Editing a helical minibinder against a bacterial ferredoxin

The target is a bacterial ferredoxin: MARLVVIRRDGAESVIEAGDGRSVMELIRDHGIDEMLAMCGGCCSCATCHVHIVDLAFADRLPPMSGEESDLLDSARSRDATSRLSCQIPFTEALDGLRVTIAEEA

The starting binder has 82 residues: SMLEREIKRAERLVKLAKKYRMSFATLMDIFDLILMLHRIAKHGGGSAEQIDFLRDLRHEIVKVAAKEFRKLEKREKKKKNQ

Co-folded model of the target and the binder:
């Protein structure tokens, strides 16, 4: 079991405990955090699962960003160096303590 | 140019989507068009103005599509809870 910390747009924190097998997007949606739209259901086609990684020390533990992910993120006005699509991050025990914020829509 | 003509077509579709109710599937088709045009503009020499305008169109269509998406989610939650 590992902990995923989701910081909502109003600054409130939600802690999700999970094992392996789901993406960060799936964990956020399944926890009832409706701020995460994820309208394409994780098919890497819409960028509405956009999150910011709070602690970039985790960057080495995340899968490398594909060109498709990068192009989708570029369509969002809120993209910065911390941006990832949460559907592209499988949650594993190696990510225990990962903190993300849900990106602004735009 | 062909890119500019397609951007104007996407703009017209977004205006229609704001004026008339469309299915979620149709709204996602419009959304997919805008994302494709953004990628073409980014990699194929579109102007910074065209790229920025496509980001605006994406923002507008996402708002409309999200409303329909949330309606579908509410129906699915009610089915699960029955």
């Amino acid at each position: 079991m590992a902990r995923l910390v989701v910081i909502r747009r109003d600054g409130a924190e939600s802690v999700i405990e999970a094992g392996d097998g789901r993406s960060v997007m799936e964990l956020i949606r399944d926890h009832g955090i409706d701020e995460m739209l994820a309208m394409c259901g994780g098919c890497c086609s819409c960028a509405t699962c956009h999150v910011h990684i709070v602690d970039l020390a985790f960057a080495d533990r995340l899968p490398p960003m594909s060109g498709e992910e990068s192009d989708l993120l570029d369509s969002a006005r809120s993209r910065d160096a911390t941006s990832r699509l949460s559907c592209q991050i499988p949650f594993t025990e190696a990510l225990d303590g990962l903190r993300v914020t849900i990106a602004e829509e735009a | 140019s062909m890119l500019e003509r397609e951007i104007k077509r996407a703009e017209r579709l977004v205006k229609l989507a704001k004026k008339y109710r469309m299915s979620f599937a149709t709204l996602m088709d419009i959304f997919d068009l805008i994302l494709m045009l953004h990628r073409i503009a980014k990699h194929g020499g579109g102007s910074a103005e065209q790229i920025d305008f496509l980001r605006d169109l994406r923002h507008e269509i996402v708002k409309v599509a999200a409303k329909e998406f949330r309606k579908l989610e509410k129906r699915e939650k009610k089915k699960k809870n029955q």

The site has a nonpolar loop patch at target Leu37 and Met39, a second loop carrying Ser45, Cys46 and Thr48, and a polar stretch running through Asp71, Asp74 and Ser75 to Arg77. The binder lays its second and third helices across all three. The structures are computed, and every effect on binding is an estimate from them that no experiment has checked. Edited residues always belong to the binder, and the partners they touch belong to the target.

The first design is Asp32Phe/Lys74Arg. Asp32 only grazes target Ser45, and Lys74 has no lasting partner. Judged against the start, the pair confers improved predicted binding and becomes the working design. Phe32 rests against Ser45 while Arg74 stays unengaged, so replacing a charge with a ring beside that loop is the likelier cause, though the edits are not separated.

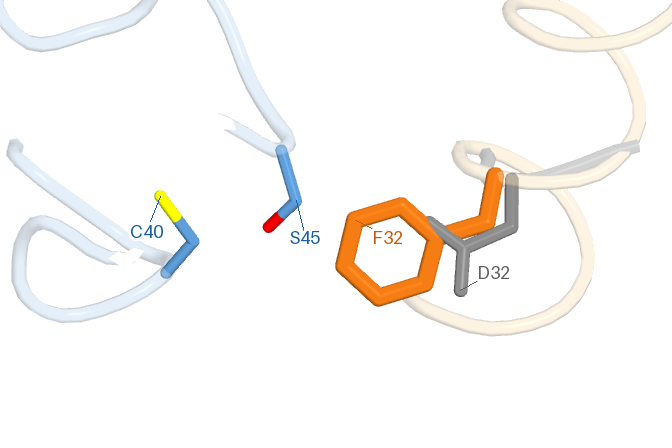
Asp32Phe near target Cys40 and Ser45, with the old side chain gray, the new one orange and target residues blue. Here and below, any dashes link polar atoms that lie close in one sampled model; some don't hold up in repeat predictions, and the text doesn't count them.

Phe69His/Glu73Val changes a ring lying on target Leu37 and Met39 and an acid paired with Arg29. The modelled association is disfavored relative to the working design. His69 keeps Met39 and hydrogen bonds to the Leu37 backbone, but Val73 finds no partner. Reduced nonpolar cover and the missing salt bridge may add up.

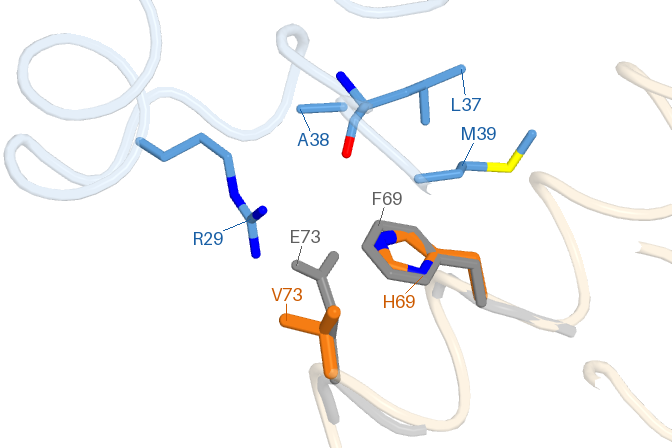
Phe69His/Glu73Val with target Arg29, Leu37 and Met39.

Arg58Leu/Phe69Tyr alters the same ring, along with an arginine that hydrogen bonds to target Ser75 and touches Ala76. Swapped into the working design, it severely impairs predicted binding. The binder cannot be placed reliably, so there are no contacts to read. Leucine may be a poor neighbor for the serine hydroxyl.

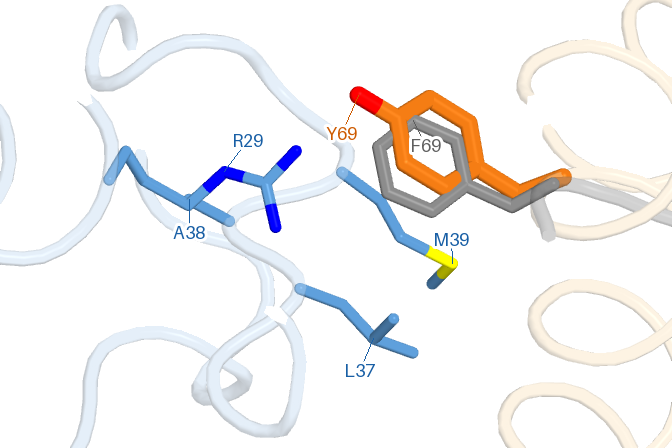
Phe69Tyr with target Leu37 and Met39.

In Met28Ile/Asp52Tyr/His59Val, the old residues meet target Met39, Arg77 and Ala106 respectively. If tested, it should come out far behind the working design. Ile28 still reaches Met39 and Val59 touches Arg77 and Ala106, but Tyr52 gives up a salt bridge and a backbone hydrogen bond to Arg77. That could matter, as could adding two beta-branched residues, which helices tend to dislike.

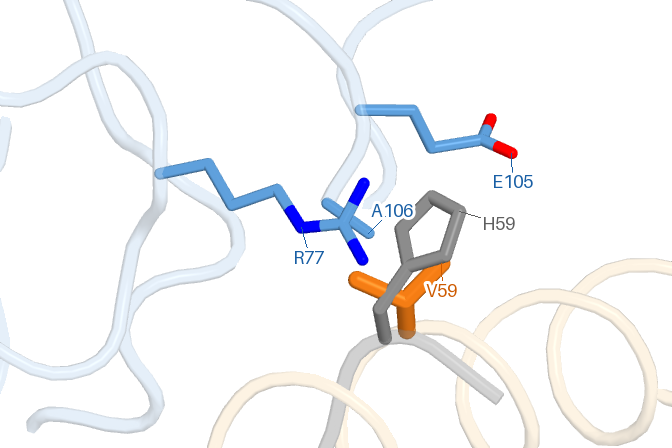
His59Val with target Arg77, Glu105 and Ala106.

His38Arg/His59Leu replaces one histidine lying against target Asp74 and Ser75 and another touching Ala106. It confers greatly diminished computed binding, and no dependable arrangement of the complex emerges. Arginine complements the nearby acids in charge, but may not fit where the compact ring sits.

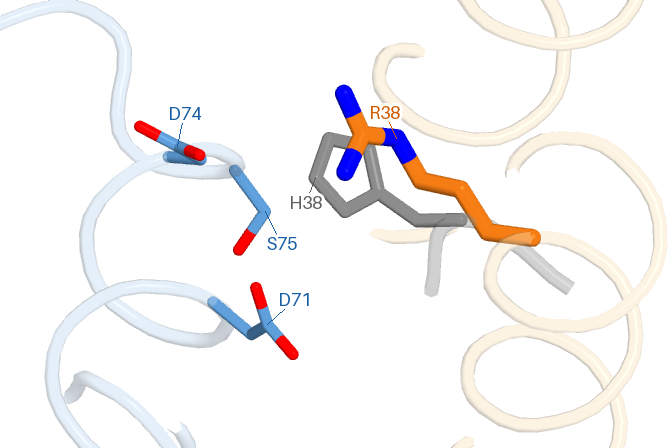
His38Arg with target Asp71, Asp74 and Ser75.

His38Met/Asp52Glu revisits that histidine and lengthens the acid paired with target Arg77. Association is predicted to be strongly disfavored. Met38 keeps only Ser75 and Glu52 loses Arg77, while binder Leu35 and His43 stop nestling against target Leu72 and Asp71. The spread of losses suggests that the second helix sits less snugly.

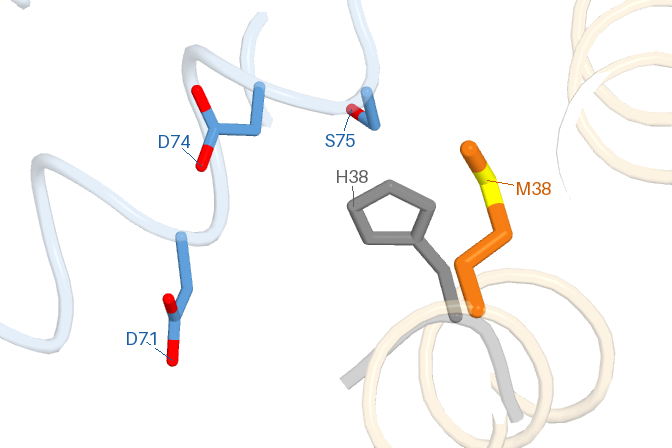
His38Met with target Asp71, Asp74 and Ser75.

Next is Phe31His/Phe69His/Asn81His. Phe31 covers target Cys46 and Thr48, Phe69 covers Leu37 and Met39, and Asn81 is unengaged. The change leaves modelled binding about the same and is not kept. His31 retains Cys46 and His69 retains Met39, while binder Arg58 gains a hydrogen bond to the Cys46 backbone, perhaps offsetting the lost packing.

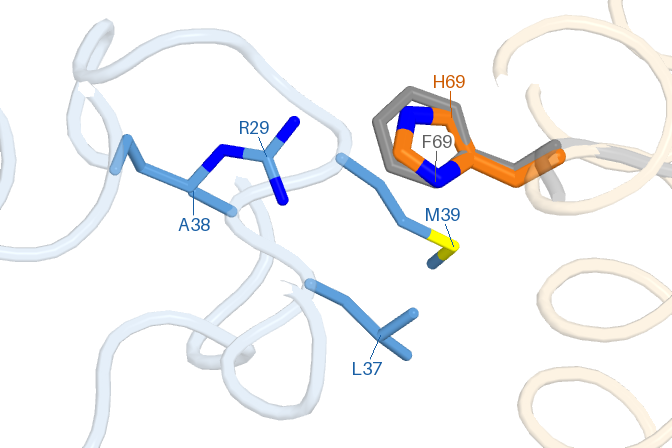
Phe69His with target Leu37 and Met39.

Phe31Leu/Ile51Lys/Phe69Tyr edits the same two rings, plus Ile51, which has no steady partner. It is expected to come out ahead, and all three edits join the working design. Tyr69 preserves both nonpolar contacts, Leu31 merely brushes target Met39 and Cys46, and Lys51 stays free. Binder Arg58 again reaches the Cys46 backbone, so a smaller residue 31 may let that loop settle, this time with Leu37 still covered.

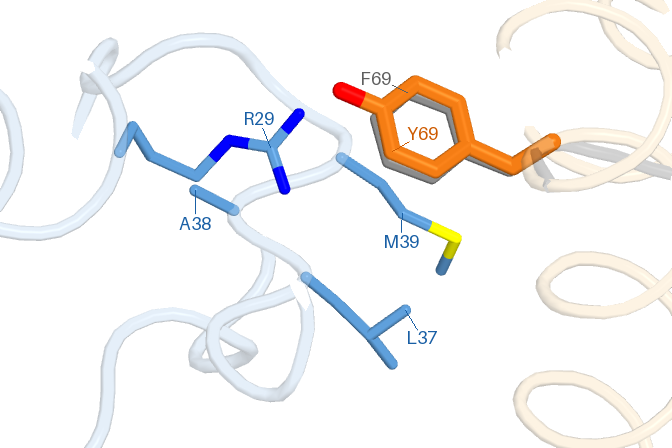
Phe69Tyr with target Arg29, Leu37 and Met39.

In Phe24Tyr/Lys42Arg/Arg55Thr, Phe24 starts on target Met39, Lys42 bridges Asp71 and Asp74, and Arg55 bonds to the Asp74 backbone while lying against Ser75. Judged against the working design, the set confers much weaker predicted binding. Tyr24 trades packing for a hydrogen bond to the Met39 backbone, Arg42 keeps both bridges and bonds to Ser70 but nears target Arg79, and Thr55 touches only Arg77. Lost packing, charge repulsion and the missing Asp74 backbone bond are all plausible costs.

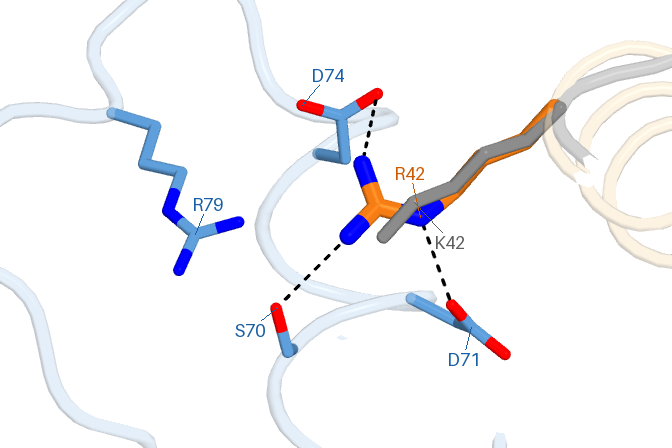
Lys42Arg with target Ser70, Asp71, Asp74 and Arg79.

Arg39Pro/Arg55Gly/Asp56Pro replaces the partners of target Asp71, Asp74 and Arg77. The computed association is heavily disfavored, with no trustworthy placement. Three polar side chains disappear, and two prolines and a glycine probably destabilize the helices that carried them.

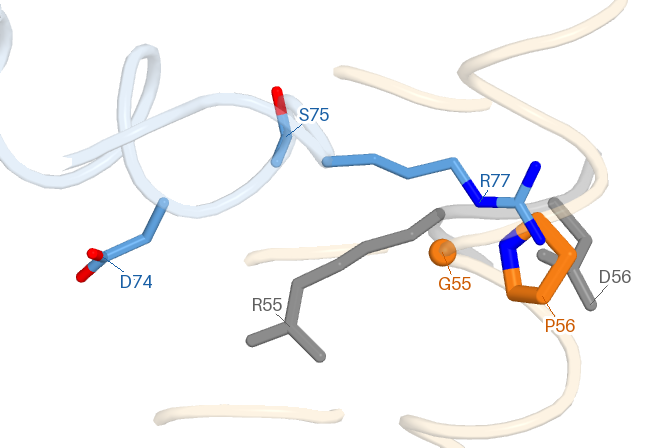
Arg55Gly and Asp56Pro overlaid on the earlier design's pose, with target Asp74, Ser75 and Arg77.

Met28Arg/Val62Ser changes a methionine resting on target Met39 and a valine skimming Leu37, Met39 and Thr48. Swapped in, it sharply impairs predicted binding. Arg28 finds no partner, Ser62 hardly reaches Met39, and binder Arg58 loses its hydrogen bonds to the target. Polar side chains seem ill suited to the greasy surroundings of Met39.

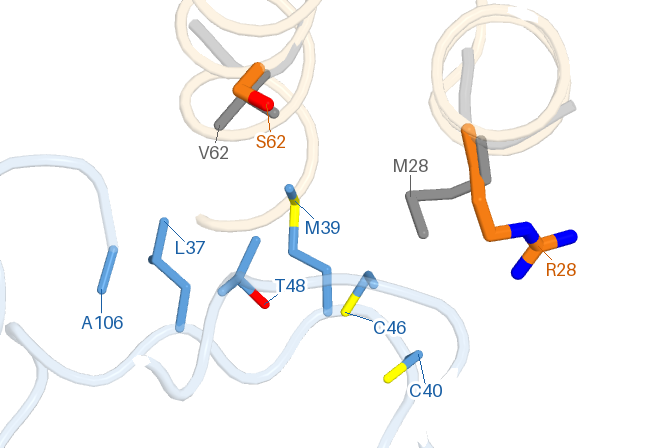
Met28Arg/Val62Ser with target Leu37, Met39 and Thr48.

Phe32Ser/His59Glu/Tyr69His alters the residues on target Ser45, Ala106 and the nonpolar patch. It is expected to finish about level with the working design, which stays unchanged. Ser32 lets go of Ser45 and His69 of Leu37, but Glu59 and binder Asp52 both form salt bridges with target Arg77. Charge pairing may compensate for the lost packing.

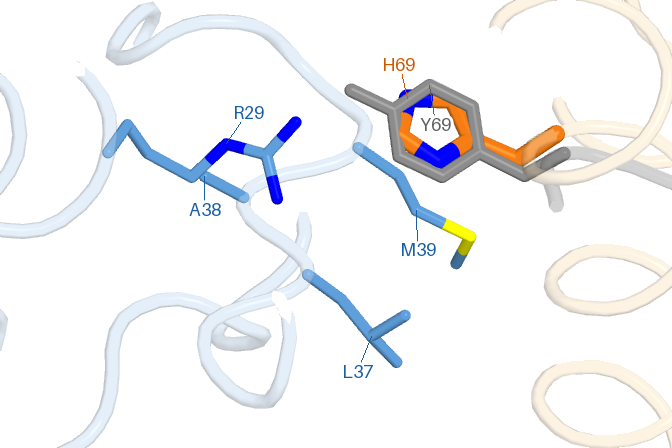
Tyr69His with target Leu37 and Met39.

Arg55Gln/Tyr69Asp changes the hydrogen bond donor to the target Asp74 backbone and the ring over Leu37 and Met39. It confers diminished modelled binding. Gln55 preserves that bond and adds one to Arg77, whereas Asp69 scarcely meets Met39. A short acid facing a nonpolar patch is the likelier problem, although binder Arg58 also loses its bond to target Cys46.

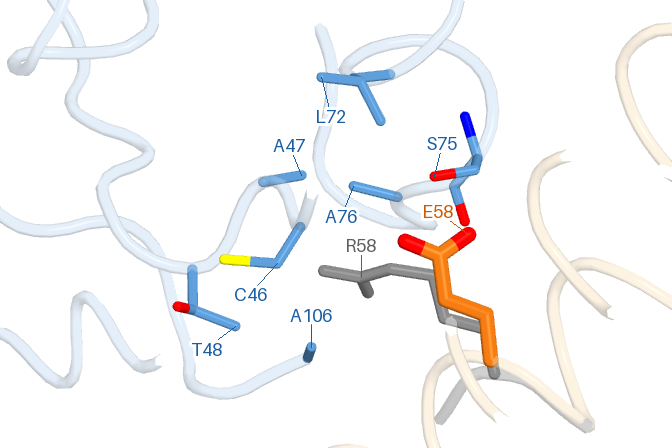
Arg58Glu overlaid on the earlier design's pose, with target Cys46, Thr48 and Ser75.

That last design comes just after Met28Tyr/Arg58Glu, made on the same working design, which replaces the methionine on target Met39 and the arginine bonded to Ser75 and the Cys46 backbone. Its predicted association is strongly disfavored, and the binder has no reliable placement. Glutamate cannot donate the arginine's hydrogen bonds and brings negative charge toward an acidic target, while tyrosine may crowd Met39.

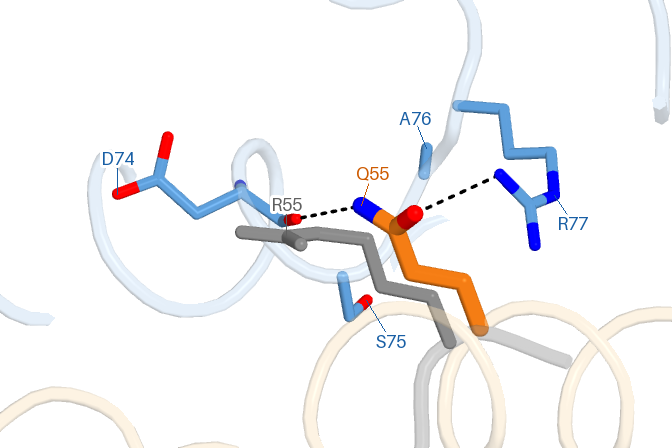
Arg55Gln with target Asp74, Ser75 and Arg77.

Arg58Asn/His59Glu shortens the arginine bonded to target Cys46 and Ser75 and replaces the histidine on Ala106. The change boosts predicted binding, and both edits are carried forward. Asn58 only brushes Ser75 and Ala106, Glu59 stays against Ala106, and binder Lys42 adds packing against target Asp74. These contacts do not really explain the gain, but they suggest that the arginine's hydrogen bonds are dispensable.

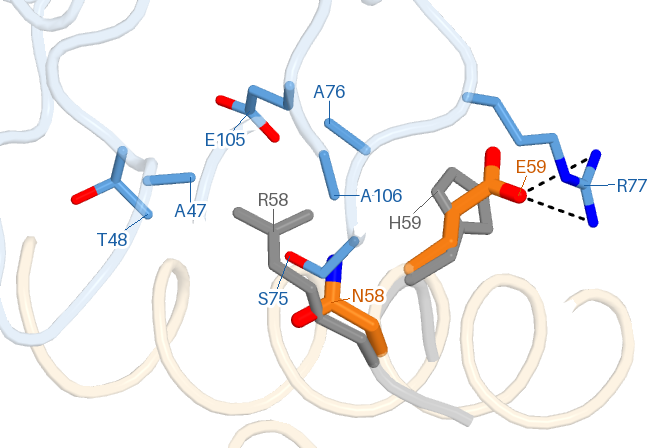
Arg58Asn/His59Glu with target Ser75, Arg77 and Ala106.

In Arg55Trp/Val62Tyr/Tyr69Met, Arg55 starts against target Asp74, Ser75 and Arg77, Val62 against Thr48 and Ala106, and Tyr69 on the nonpolar patch. If tested, it is expected to fall far behind the working design. No convincing complex forms, possibly because two bulky new rings hold the third helix away from the target.

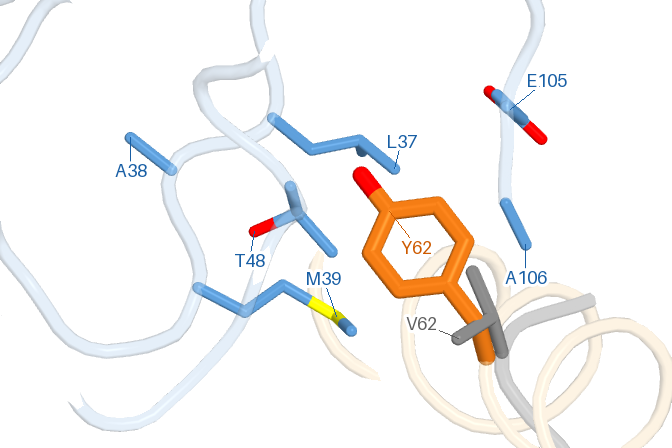
Val62Tyr overlaid on the earlier design's pose, with target Met39, Thr48 and Ala106.

Arg55Tyr/Ala65Leu changes the same arginine and an alanine touching target Met39. Judged against the working design, it confers far poorer computed binding, and the binder's position is uncertain. Tyrosine may miss the Asp74 backbone, and leucine may overfill a space suited to a methyl group.

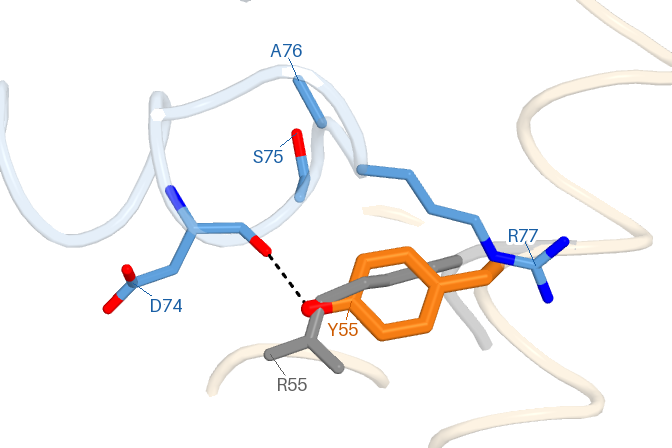
Arg55Tyr with target Asp74, Ser75 and Arg77.

Ala65Val/Tyr69His edits two neighbors of target Met39, the second also touching Leu37. The modelled association is strongly disfavored. Val65 still meets Met39, but His69 only skims Arg29 and Leu37, and binder Phe24 loses Met39. Because His69 appears in two earlier designs that hold level, extra bulk at 65 is the stronger suspect.

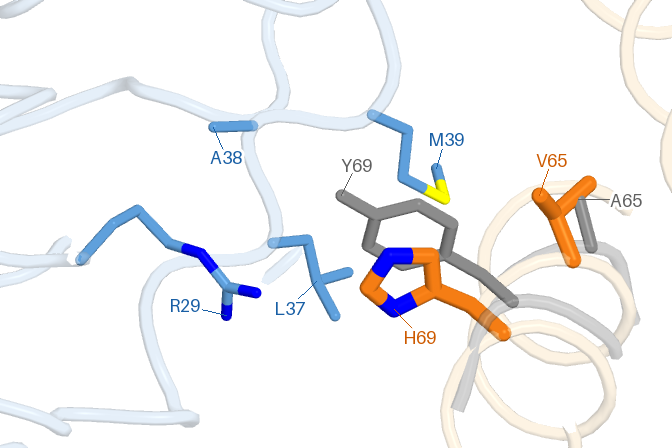
Ala65Val/Tyr69His with target Arg29, Leu37 and Met39.

Glu73Val/Asn81His replaces an acid that pairs with target Arg29 but lies near Asp34, plus an unengaged residue near the chain's end. It does not appreciably alter predicted binding and is not kept. Neither new residue holds a contact, while binder Asn58 gains a hydrogen bond to the target Ser75 backbone. Removing an attraction and a repulsion together may roughly cancel.

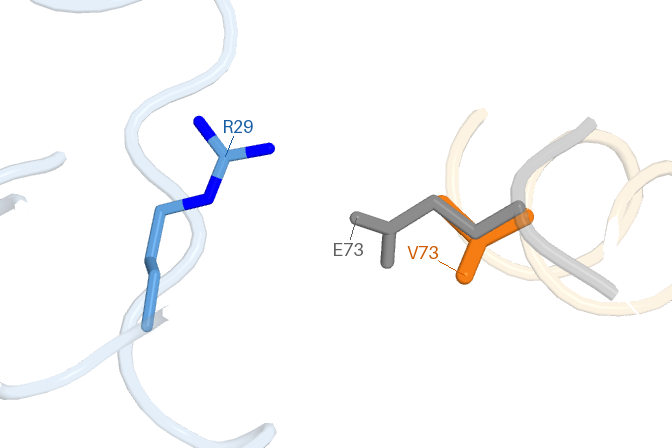
Glu73Val with target Arg29.

The best design overall carries Phe31Leu/Asp32Phe/Ile51Lys/Arg58Asn/His59Glu/Phe69Tyr/Lys74Arg. It has a confidently modelled interface and is predicted to bind far better than the start. Its sequence is: SMLEREIKRAERLVKLAKKYRMSFATLMDILFLILMLHRIAKHGGGSAEQKDFLRDLNEEIVKVAAKEYRKLERREKKKKNQ

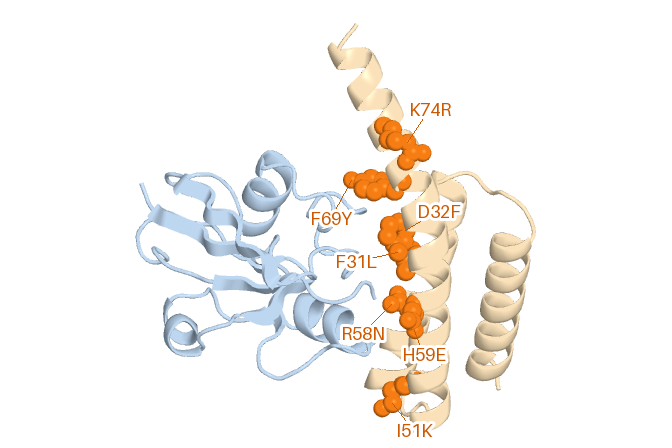
The final complex, with the target pale blue, the binder pale orange and side chains that differ from the start as orange spheres.

Since the edits come in groups, the lessons for single positions are inferences. The predictions favor a close nonpolar fit around target Leu37 and Met39, built from binder Phe24 and Met28, small alanines at 65 and 66, and tyrosine or phenylalanine at 69. Along the loop from target Ser45 to Thr48, they favor binder Phe32, Leu35 and a modest Val62, with leucine at 31.

On the polar side, they favor binder Arg39, Lys42 and His43 facing the target's Asp71 and Asp74 acids, His38 and Arg55 bonding to the Asp74 backbone, and Asp56 pairing with target Arg77. A small neutral amide at binder 58 does well alongside glutamate at 59. They disfavor designs that replace Met28, His38 or Arg55, add bulk at 62 or 65, put charge against the nonpolar patch, place leucine or glutamate at 58, or interrupt the contact helices with proline and glycine.